Biochemist: The target is an archaeal HEPN domain-containing protein, or possibly one domain of it. Its sequence is: MCLAEVERCFNKGLLQKRGPSIDLARKSIRQADIFLKDAGKLIDSDMTRMSVLALYNAFFHAARALLFKDGIKERSHFCVARYVESEYVLNNRLDKRFVLFLDSLRDMRHNTQYSLDFVEVDEDLNIIYNTCLEFIGEMKKLIE

The starting nanobody, numbered sequentially along the chain, is: EVQLVESGGGLVQAGGSLRLSCVASGIFLLPHKIAWYRQPPGNERDWVATIKIGGTDYADSVKGRFTVSRDNAKNTLYLQMNSLEPEDTATYYCWDEDDEIWGQGTLVTVSS

Predicted complex (target, then binder):
Amino acid sequence: MCLAEVERCFNKGLLQKRGPSIDLARKSIRQADIFLKDAGKLIDSDMTRMSVLALYNAFFHAARALLFKDGIKERSHFCVARYVESEYVLNNRLDKRFVLFLDSLRDMRHNTQYSLDFVEVDEDLNIIYNTCLEFIGEMKKLIE
Amino acid sequence: EVQLVESGGGLVQAGGSLRLSCVASGIFLLPHKIAWYRQPPGNERDWVATIKIGGTDYADSVKGRFTVSRDNAKNTLYLQMNSLEPEDTATYYCWDEDDEIWGQGTLVTVSS
């Protein structure tokens, strides 16, 4: 259950309460924008493996903006996703699909030895890119 | 509401081919981890294959004969089954691991 996983994250110190900072949240969104721009260039250059890494970092920094806003420090990428799911998706403040994309890309990044079998279609990369644009937009709304 | 609907099952001769479809509604399939399972008559459901972003995994018993693919525009997962054997006779289900939702199943009968 998502709630049990986020509770374990706090108990293990993988999520820690800190002072909230809207300034850090905004900086995190700017980082997400930068990674997404890089991803677009990499996709256009058929650099599939690197584009996945850039897309993941774009999603991650966008998600991290919510943690900065809420005063949460992460030490685990897994726990960032659990926090967003618990506090935003389960409360109907964010569509579940964004966390599923975040999780899926994290798994891709973690399992780099399987990148040779990665999606052979550029269509998937463009869909992921456009979803990340959407996600960043939602993060901008949520931190206000 | 999330729903998965399988189709394409039927009667086929050994050595033949069949393509099953799993149409999703209420979700966009791409980020989901989706699997095919099959349930032979009188037996438990057996894992067949899983598709996710970054790849597909297959059970040893179907490798080289079965292929999973996804059509994002139609929000549909396919199972292409080639070189069918009587042992492939089963009700085939798609399973959304993330939503924990089963489809209703589609029956495949392979005659000798």
């Amino acid at each position: 259950m998502c709630l049990a996983e986020v509770e374990r994250c706090f108990n293990k110190g993988l999520l820690q309460k800190r002072g909230p900072s809207i300034d850090l949240a905004r900086k995190s969104i700017r980082q997400a924008d930068i990674f997404l721009k890089d991803a677009g260039k990499l996709i256009d250059s058929d650099m599939t493996r690197m584009s996945v890494l850039a897309l993941y970092n774009a999603f991650f920094h966008a998600a991290r903006a919510l943690l900065f806003k809420d005063g949460i420090k992460e030490r685990s990428h897994f726990c960032v996703a659990r926090y967003v799911e618990s506090e935003y998706v389960l409360n109907n403040r964010l569509d579940k699909r964004f966390v599923l994309f975040l999780d899926s890309l994290r798994d891709m990044r973690h399992n780099t030895q399987y990148s040779l079998d990665f999606v052979e279609v550029d269509e998937d990369l463009n869909i992921i890119y456009n979803t990340c644009l959407e996600f960043i937009g939602e993060m901008k709304k949520l931190i206000e | 509401e999330v729903q998965l609907v399988e189709s394409g099952g039927g009667l086929v001769q050994a050595g033949g081919s069949l393509r099953l479809s799993c149409v999703a509604s209420g979700i966009f399939l791409l980020p989901h981890k989706i699997a095919w399972y099959r349930q032979p008559p009188g037996n438990e459901r057996d894992w067949v294959a899983t598709i996710k972003i970054g790849g597909t995994d297959y059970a040893d018993s179907v490798k080289g004969r079965f292929t999973v693919s996804r059509d994002n525009a139609k929000n549909t997962l396919y199972l292409q089954m080639n070189s069918l054997e009587p042992e492939d006779t089963a009700t085939y289900y798609c399973w959304d691991e993330d939503d924990e939702i089963w489809g209703q199943g589609t029956l495949v009968t392979v005659s000798s």

Where is the site?

Structural biologist: It is a mostly helical surface, where the target's Leu100, Phe101, Met108, Ile127 and Ile128 lie among polar residues such as Lys96, Ser104 and Asp124. All structures and outcomes here are model predictions, so experiments could disagree.

Biochemist: The first candidate changes the nanobody's leucine 30 to isoleucine. Would that improve our hit?

Structural biologist: No, it is a large predicted setback. Leu30, in CDR1, rests against the target's Phe101, Asp124 and Ile127, whereas the mutant cannot be placed reliably. Isoleucine is equally large but branches nearer the backbone, so shape probably matters here.

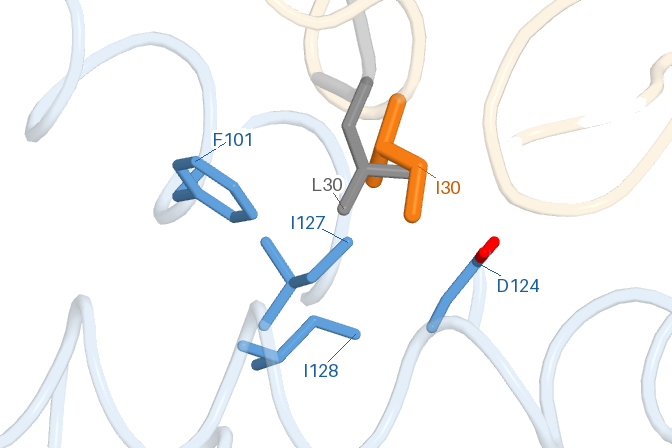
Leucine 30 to isoleucine near target Phe101, Asp124 and Ile127, with the old side chain gray, the new one orange and target residues blue. These views use one predicted model apiece and draw its polar contacts as dashes; only those that persist from model to model count as bonds in the text.

Biochemist: Suppose we change proline 31 to arginine and isoleucine 53 to phenylalanine. An upgrade?

Structural biologist: No, a steep predicted downgrade, with no dependable pose. In CDR1, Pro31 contacts the target's Leu100 and Phe101, and its backbone hydrogen-bonds to Ser104. In CDR2, Ile53 meets the target's Phe101, Ser104, Met108 and Ile128. Either bulkier replacement might crowd this patch.

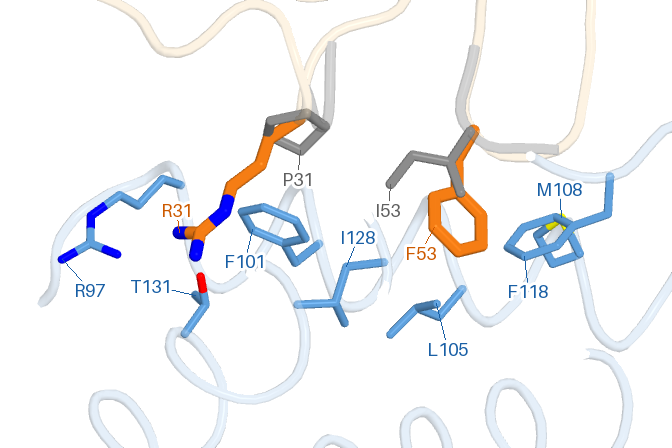
Proline 31 to arginine and isoleucine 53 to phenylalanine, overlaid on the earlier pose near target Phe101 and Met108.

Biochemist: How does isoleucine 53 to phenylalanine with glycine 54 to threonine rank against the best design so far?

Structural biologist: Far below it in predicted binding, and its placement is uncertain. Gly54, also in CDR2, only grazes the target's Met108, Asp117, Phe118 and Val119. Threonine could restrict the loop, or the aromatic ring could fit poorly; I cannot separate them.

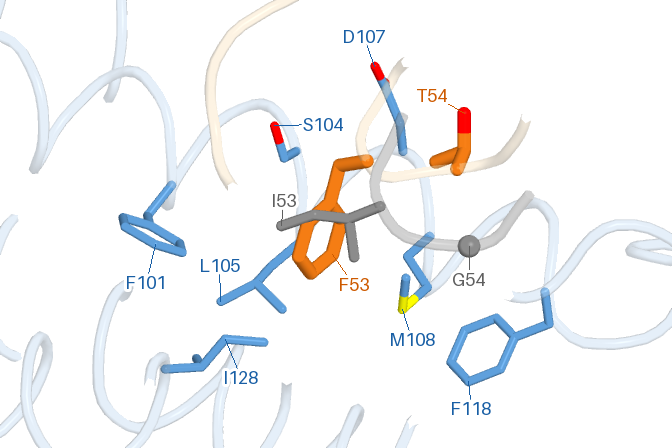
Isoleucine 53 to phenylalanine and glycine 54 to threonine, near target Phe101, Met108 and Phe118.

Biochemist: Would leucine 30 to threonine plus glycine 54 to alanine be an improvement?

Structural biologist: No, a major predicted setback, without a convincing binding position. Threonine offers the target's Phe101 and Ile127 less hydrocarbon than leucine does, and alanine adds a methyl group where there was no side chain. Either may be responsible.

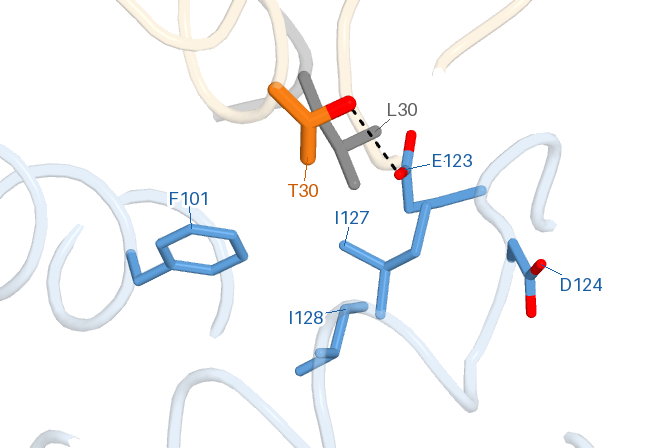
Leucine 30 to threonine, near target Phe101, Asp124 and Ile127.

Biochemist: Suppose we take proline 31 to alanine and isoleucine 53 to leucine. Is that an upgrade?

Structural biologist: No, the model gives a large downgrade and no reliable complex. Both original residues touch the target's Phe101. The replacements stay nonpolar, but alanine loses proline's backbone constraint and leucine moves a branch point. The pair does not tell us what either does alone.

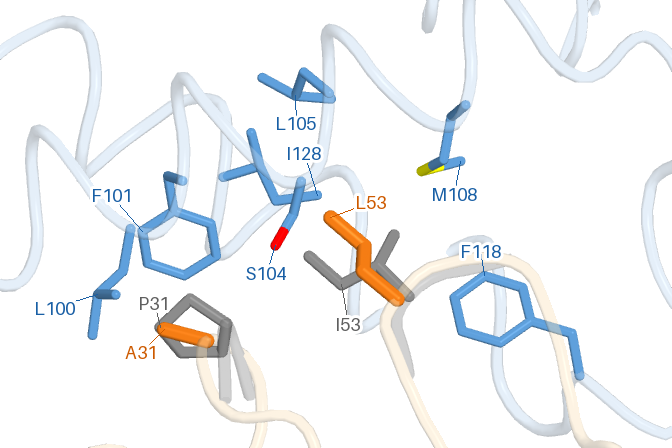
Proline 31 to alanine and isoleucine 53 to leucine, near target Leu100, Phe101 and Met108.

Biochemist: Where does isoleucine 53 to serine rank?

Structural biologist: Far below the best design so far in predicted binding, with no settled pose. Small, polar serine presumably cannot cover the target's Phe101, Met108 and Ile128 as isoleucine does. Since this is a single mutation, it points to a need for hydrophobic bulk here.

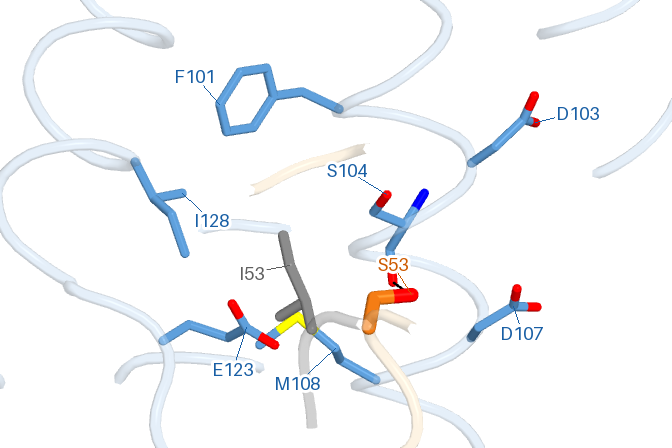
Isoleucine 53 to serine, near target Phe101, Ser104, Met108 and Ile128.

Biochemist: Would glycine 54 to arginine improve the hit?

Structural biologist: No, a severe predicted setback, and the nanobody has no trustworthy placement. Glycine's light contact around the target's Met108 and Val119 need not mean there is spare room. I infer that the loop needs its small size or unusual backbone freedom.

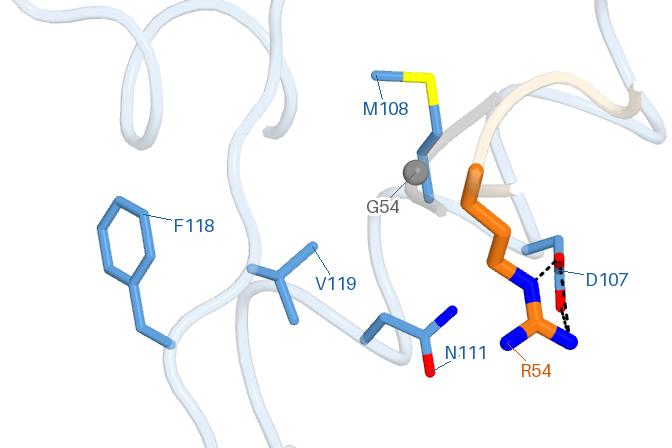
Glycine 54 to arginine, near target Asp107, Met108 and Phe118.

Biochemist: Suppose we combine phenylalanine 28 to tyrosine with proline 31 to glutamate. An upgrade?

Structural biologist: No, a large predicted downgrade, with the pose unresolved. Phe28, in CDR1, lies against the target's Phe101 and Ile127. One mutation adds a hydroxyl and the other a charge beside a greasy surface, where shedding water could be costly for either.

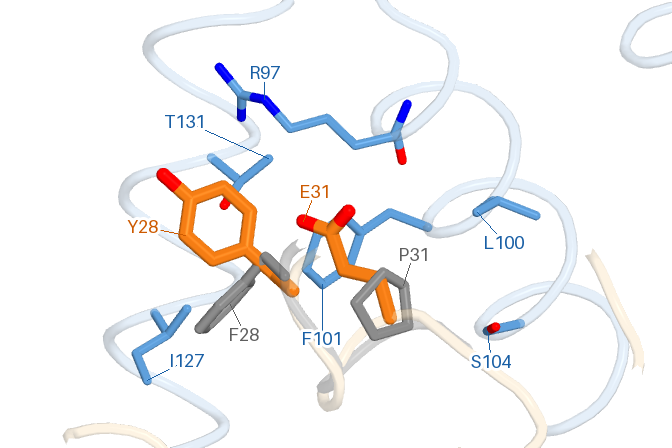
Phenylalanine 28 to tyrosine and proline 31 to glutamate, overlaid on the earlier pose near target Leu100, Phe101 and Ile127.

Biochemist: How would you rank aspartate 57 to glutamate with glutamate 100 to lysine?

Structural biologist: Above the starting design in predicted binding, so both mutations carry forward. Neither position, 57 in CDR2 or 100 in CDR3, touches the target consistently before or after, so contacts do not explain the gain. Overall charge or loop shape might contribute.

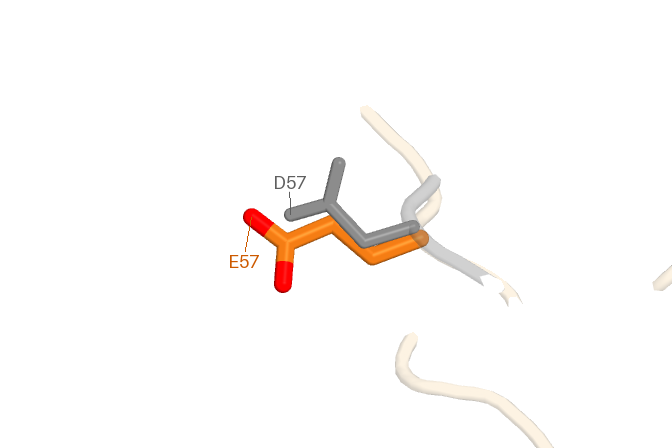
Aspartate 57 to glutamate, with no target residue close enough to draw.

Biochemist: Would adding isoleucine 53 to histidine and aspartate 98 to glutamine improve on that?

Structural biologist: No, a big predicted setback that leaves the binding position in doubt. Histidine brings a polar ring to isoleucine's largely hydrophobic patch, a plausible mismatch. But Asp98, in CDR3, leans on the target's Leu100, and lengthening it could also matter.

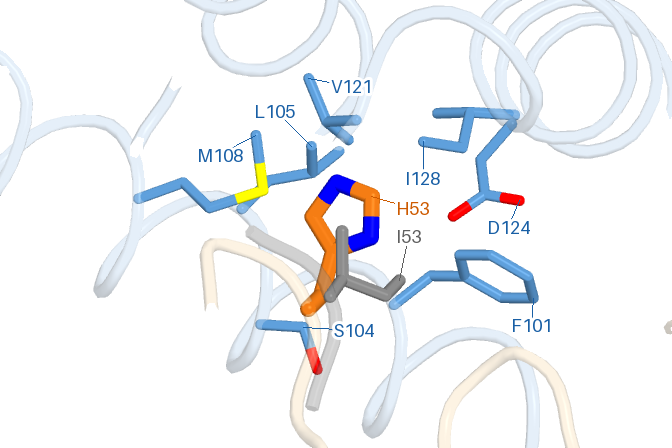
Isoleucine 53 to histidine, overlaid on the earlier pose near target Phe101, Met108 and Ile128.

Biochemist: Suppose we pair proline 31 to alanine with aspartate 98 to asparagine. Is that an upgrade?

Structural biologist: No, a predicted downgrade. Ala31 still touches the target's Leu100 and Phe101, and Asn98 keeps the contact with Leu100, but the backbone hydrogen bond from position 31 to the target's Ser104 disappears. Proline may hold the backbone ready for that bond, though neither mutation is isolated.

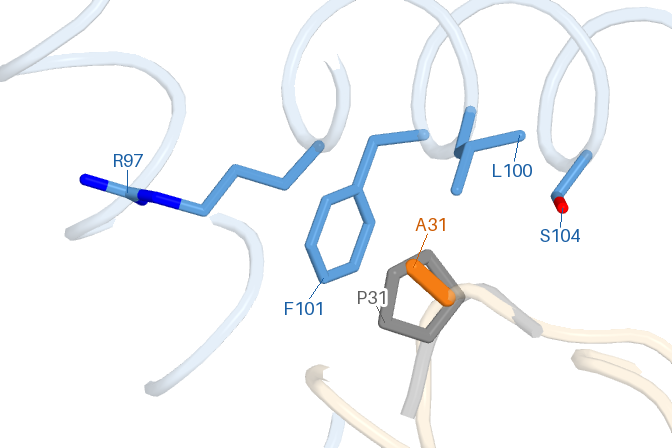
Proline 31 to alanine, near target Leu100, Phe101 and Ser104.

Biochemist: Where does proline 31 to threonine with glycine 54 to serine rank?

Structural biologist: Far below the best design so far in predicted binding, with no credible pose. Threonine gives up the ring beside the target's Leu100 and Phe101, while serine adds bulk where glycine brushes the target's Met108 and Val121. Either could disturb its loop's shape.

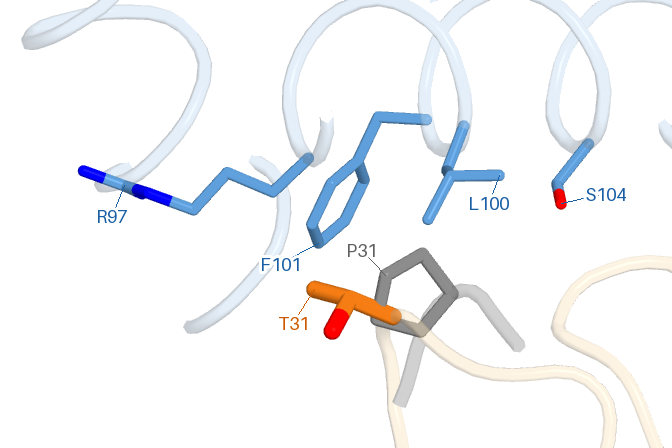
Proline 31 to threonine, near target Arg97, Leu100, Phe101 and Ser104.

Biochemist: Would proline 31 to glutamine plus aspartate 98 to methionine be an improvement?

Structural biologist: No, a large predicted setback, and the nanobody shifts. Gln31 meets the target's Arg97 and Phe101 and hydrogen-bonds to Thr131, giving up Leu100 and Ser104. Met98 touches the target's Lys96, Arg97 and Leu100, with a backbone hydrogen bond to Lys96. Meanwhile, the nanobody's Phe28 loses target Ile127, and its Leu30 loses target Phe101 and Asp124. The new contacts apparently cannot repay those losses.

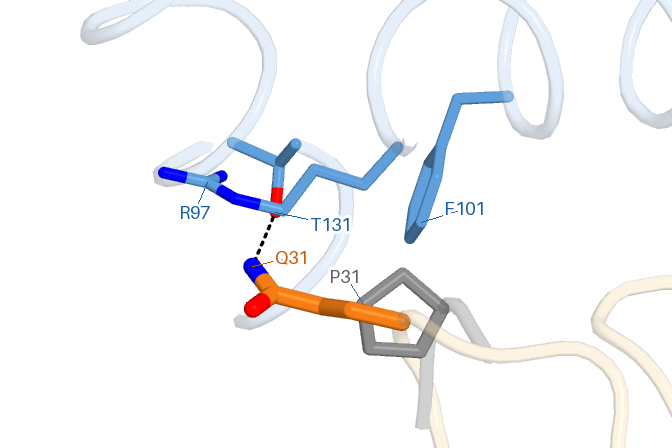
Proline 31 to glutamine, with the old binder overlaid on the new pose near target Arg97, Phe101 and Thr131.

Biochemist: Suppose we change glycine 54 to asparagine and glycine 55 to asparagine. An upgrade?

Structural biologist: No, a sharp predicted downgrade, with no reliable placement. Gly54 skims the target's Met108 and Val121, and Gly55 makes no lasting contact. With so little direct contact to lose, I suspect crowding or an altered CDR2 turn.

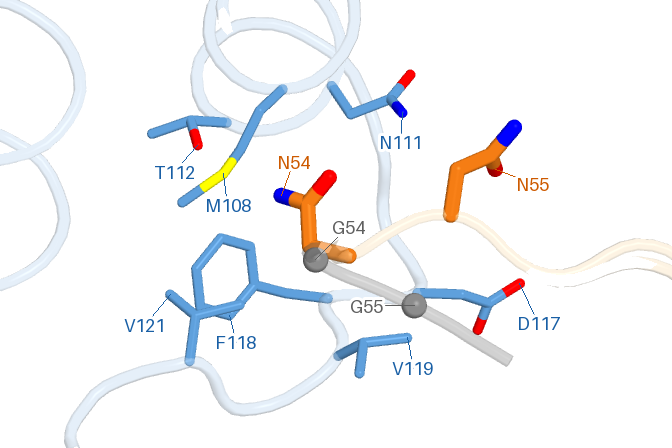
Glycine 54 to asparagine and glycine 55 to asparagine, near target Met108, Val119 and Val121.

Biochemist: How does isoleucine 53 to leucine rank on its own?

Structural biologist: Above the best design so far in predicted binding, and it is kept. Leu53 retains the target's Ser104, Met108 and Ile128 but loses Phe101, while the nanobody's Lys52 gains a salt bridge with the target's Asp107. The different branching may let the loop settle into that pairing. Leucine's earlier poor showing thus probably reflects the accompanying Ala31 or the different background.

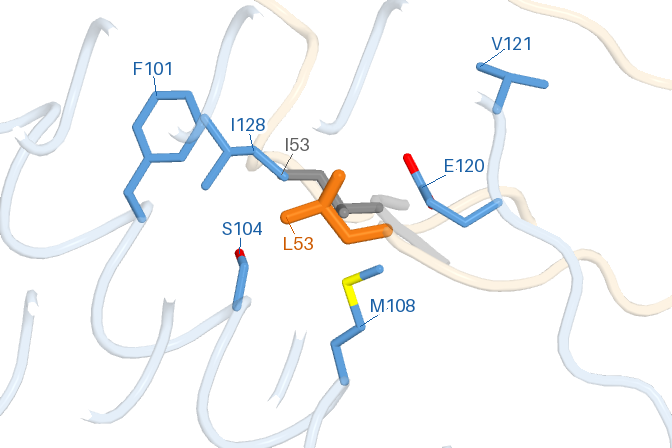
Isoleucine 53 to leucine, near target Phe101, Ser104, Met108 and Ile128.

Biochemist: Would phenylalanine 28 to leucine with glycine 54 to phenylalanine improve it further?

Structural biologist: No, a major predicted setback, in a shifted pose. Phe54 reaches the target's Val52, Leu105, Met108, Tyr114 and Ile128, and Leu53 picks up target Phe101 and Leu105. However, the backbone hydrogen bond that Gly54 makes with target Val119 in the best design so far is gone, as is Lys52's salt bridge. Leu28 also loses steady contact with the target. Extra hydrophobic contact seems poor compensation.

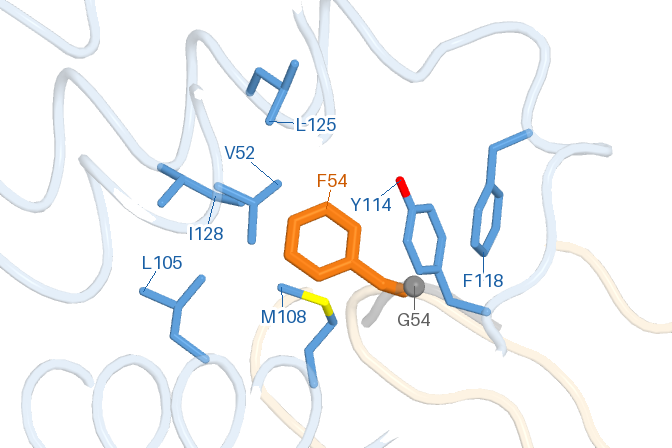
Glycine 54 to phenylalanine, near target Val52, Leu105, Met108 and Tyr114.

Biochemist: Suppose we take leucine 53 to methionine and aspartate 98 to asparagine. Is that an upgrade?

Structural biologist: Yes, a predicted upgrade, and both carry forward. Met53 keeps the target's Ser104, Met108 and Ile128 and adds Phe101 and Leu105, while Asn98 touches the target's Leu100 as aspartate did. A long, flexible chain plausibly fills the patch better, but removing aspartate's charge may contribute too.

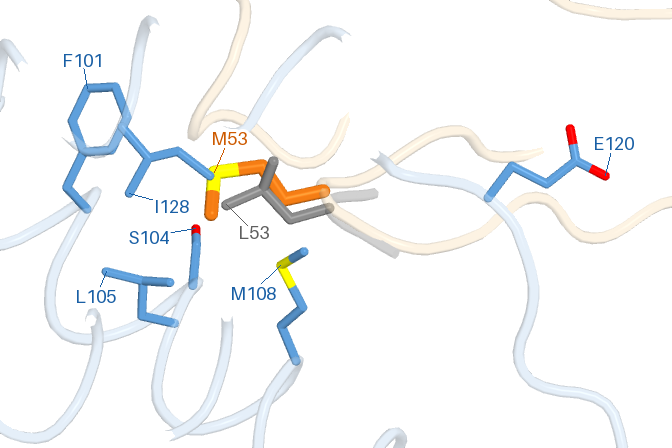
Leucine 53 to methionine, near target Phe101, Leu105, Met108 and Ile128.

Biochemist: Where does histidine 32 to tyrosine with aspartate 99 to glycine rank?

Structural biologist: Far below the best design so far in predicted binding. Tyr32, in CDR1, preserves histidine's contact with the target's Leu100. In CDR3, Asp99's salt bridge with the target's Lys96 dwindles to a faint touch from glycine. That lost charge pair is the likelier cause, though tyrosine is not cleared.

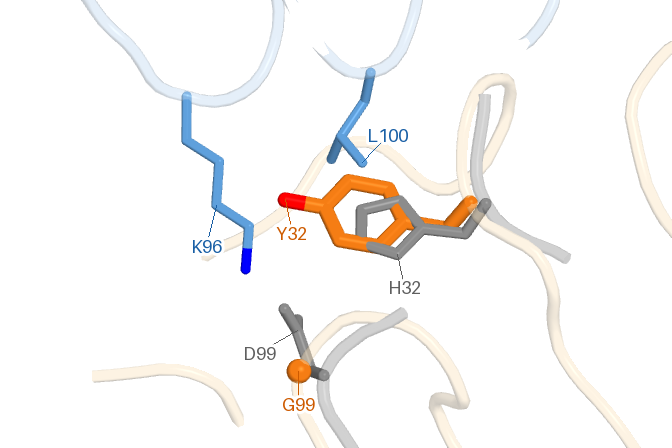
Histidine 32 to tyrosine and aspartate 99 to glycine, near target Lys96 and Leu100.

Biochemist: Which design is best overall?

Structural biologist: The one carrying Met53, Glu57, Asn98 and Lys100. It is predicted to bind far better than the start, with a confidently modelled interface. Its sequence is: EVQLVESGGGLVQAGGSLRLSCVASGIFLLPHKIAWYRQPPGNERDWVATIKMGGTEYADSVKGRFTVSRDNAKNTLYLQMNSLEPEDTATYYCWDENDKIWGQGTLVTVSS

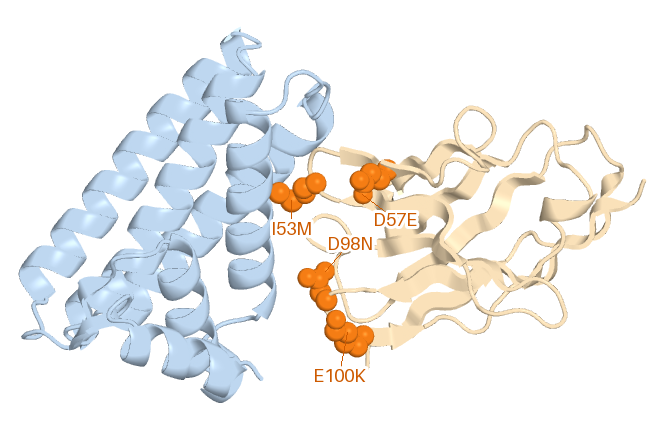
The final complex, with the target pale blue, the binder pale orange and side chains that differ from the start as orange spheres.

Biochemist: So what does this target want from a binder?

Structural biologist: The predictions favor nonpolar cover around the target's Phe101. The nanobody supplies it with aromatic Phe28, Leu30 and rigid Pro31, whose backbone also bonds to the target's Ser104. Position 53 does best with a flexible hydrophobic chain, such as methionine, reaching toward the target's Leu105, Met108 and Ile128, with glycine beside it at 54. The nanobody's His32 and Asn98 flank the target's Leu100.

Around that core, they favor complementary polar groups: the nanobody's Lys52 with target Asp107, its Asp99 with target Lys96, and its framework Arg70 and Asn72 with target Asp124. Only Asp99 among these is varied, and never alone.

They disfavor a small polar residue at 53, and even isoleucine in place of Leu30. Candidates with a ring at 53, or any replacement for Phe28, Pro31 or Gly54, also fare worse, though mostly as paired mutations. Above all, they argue against adding contacts at the price of shifting the nanobody off its existing ones.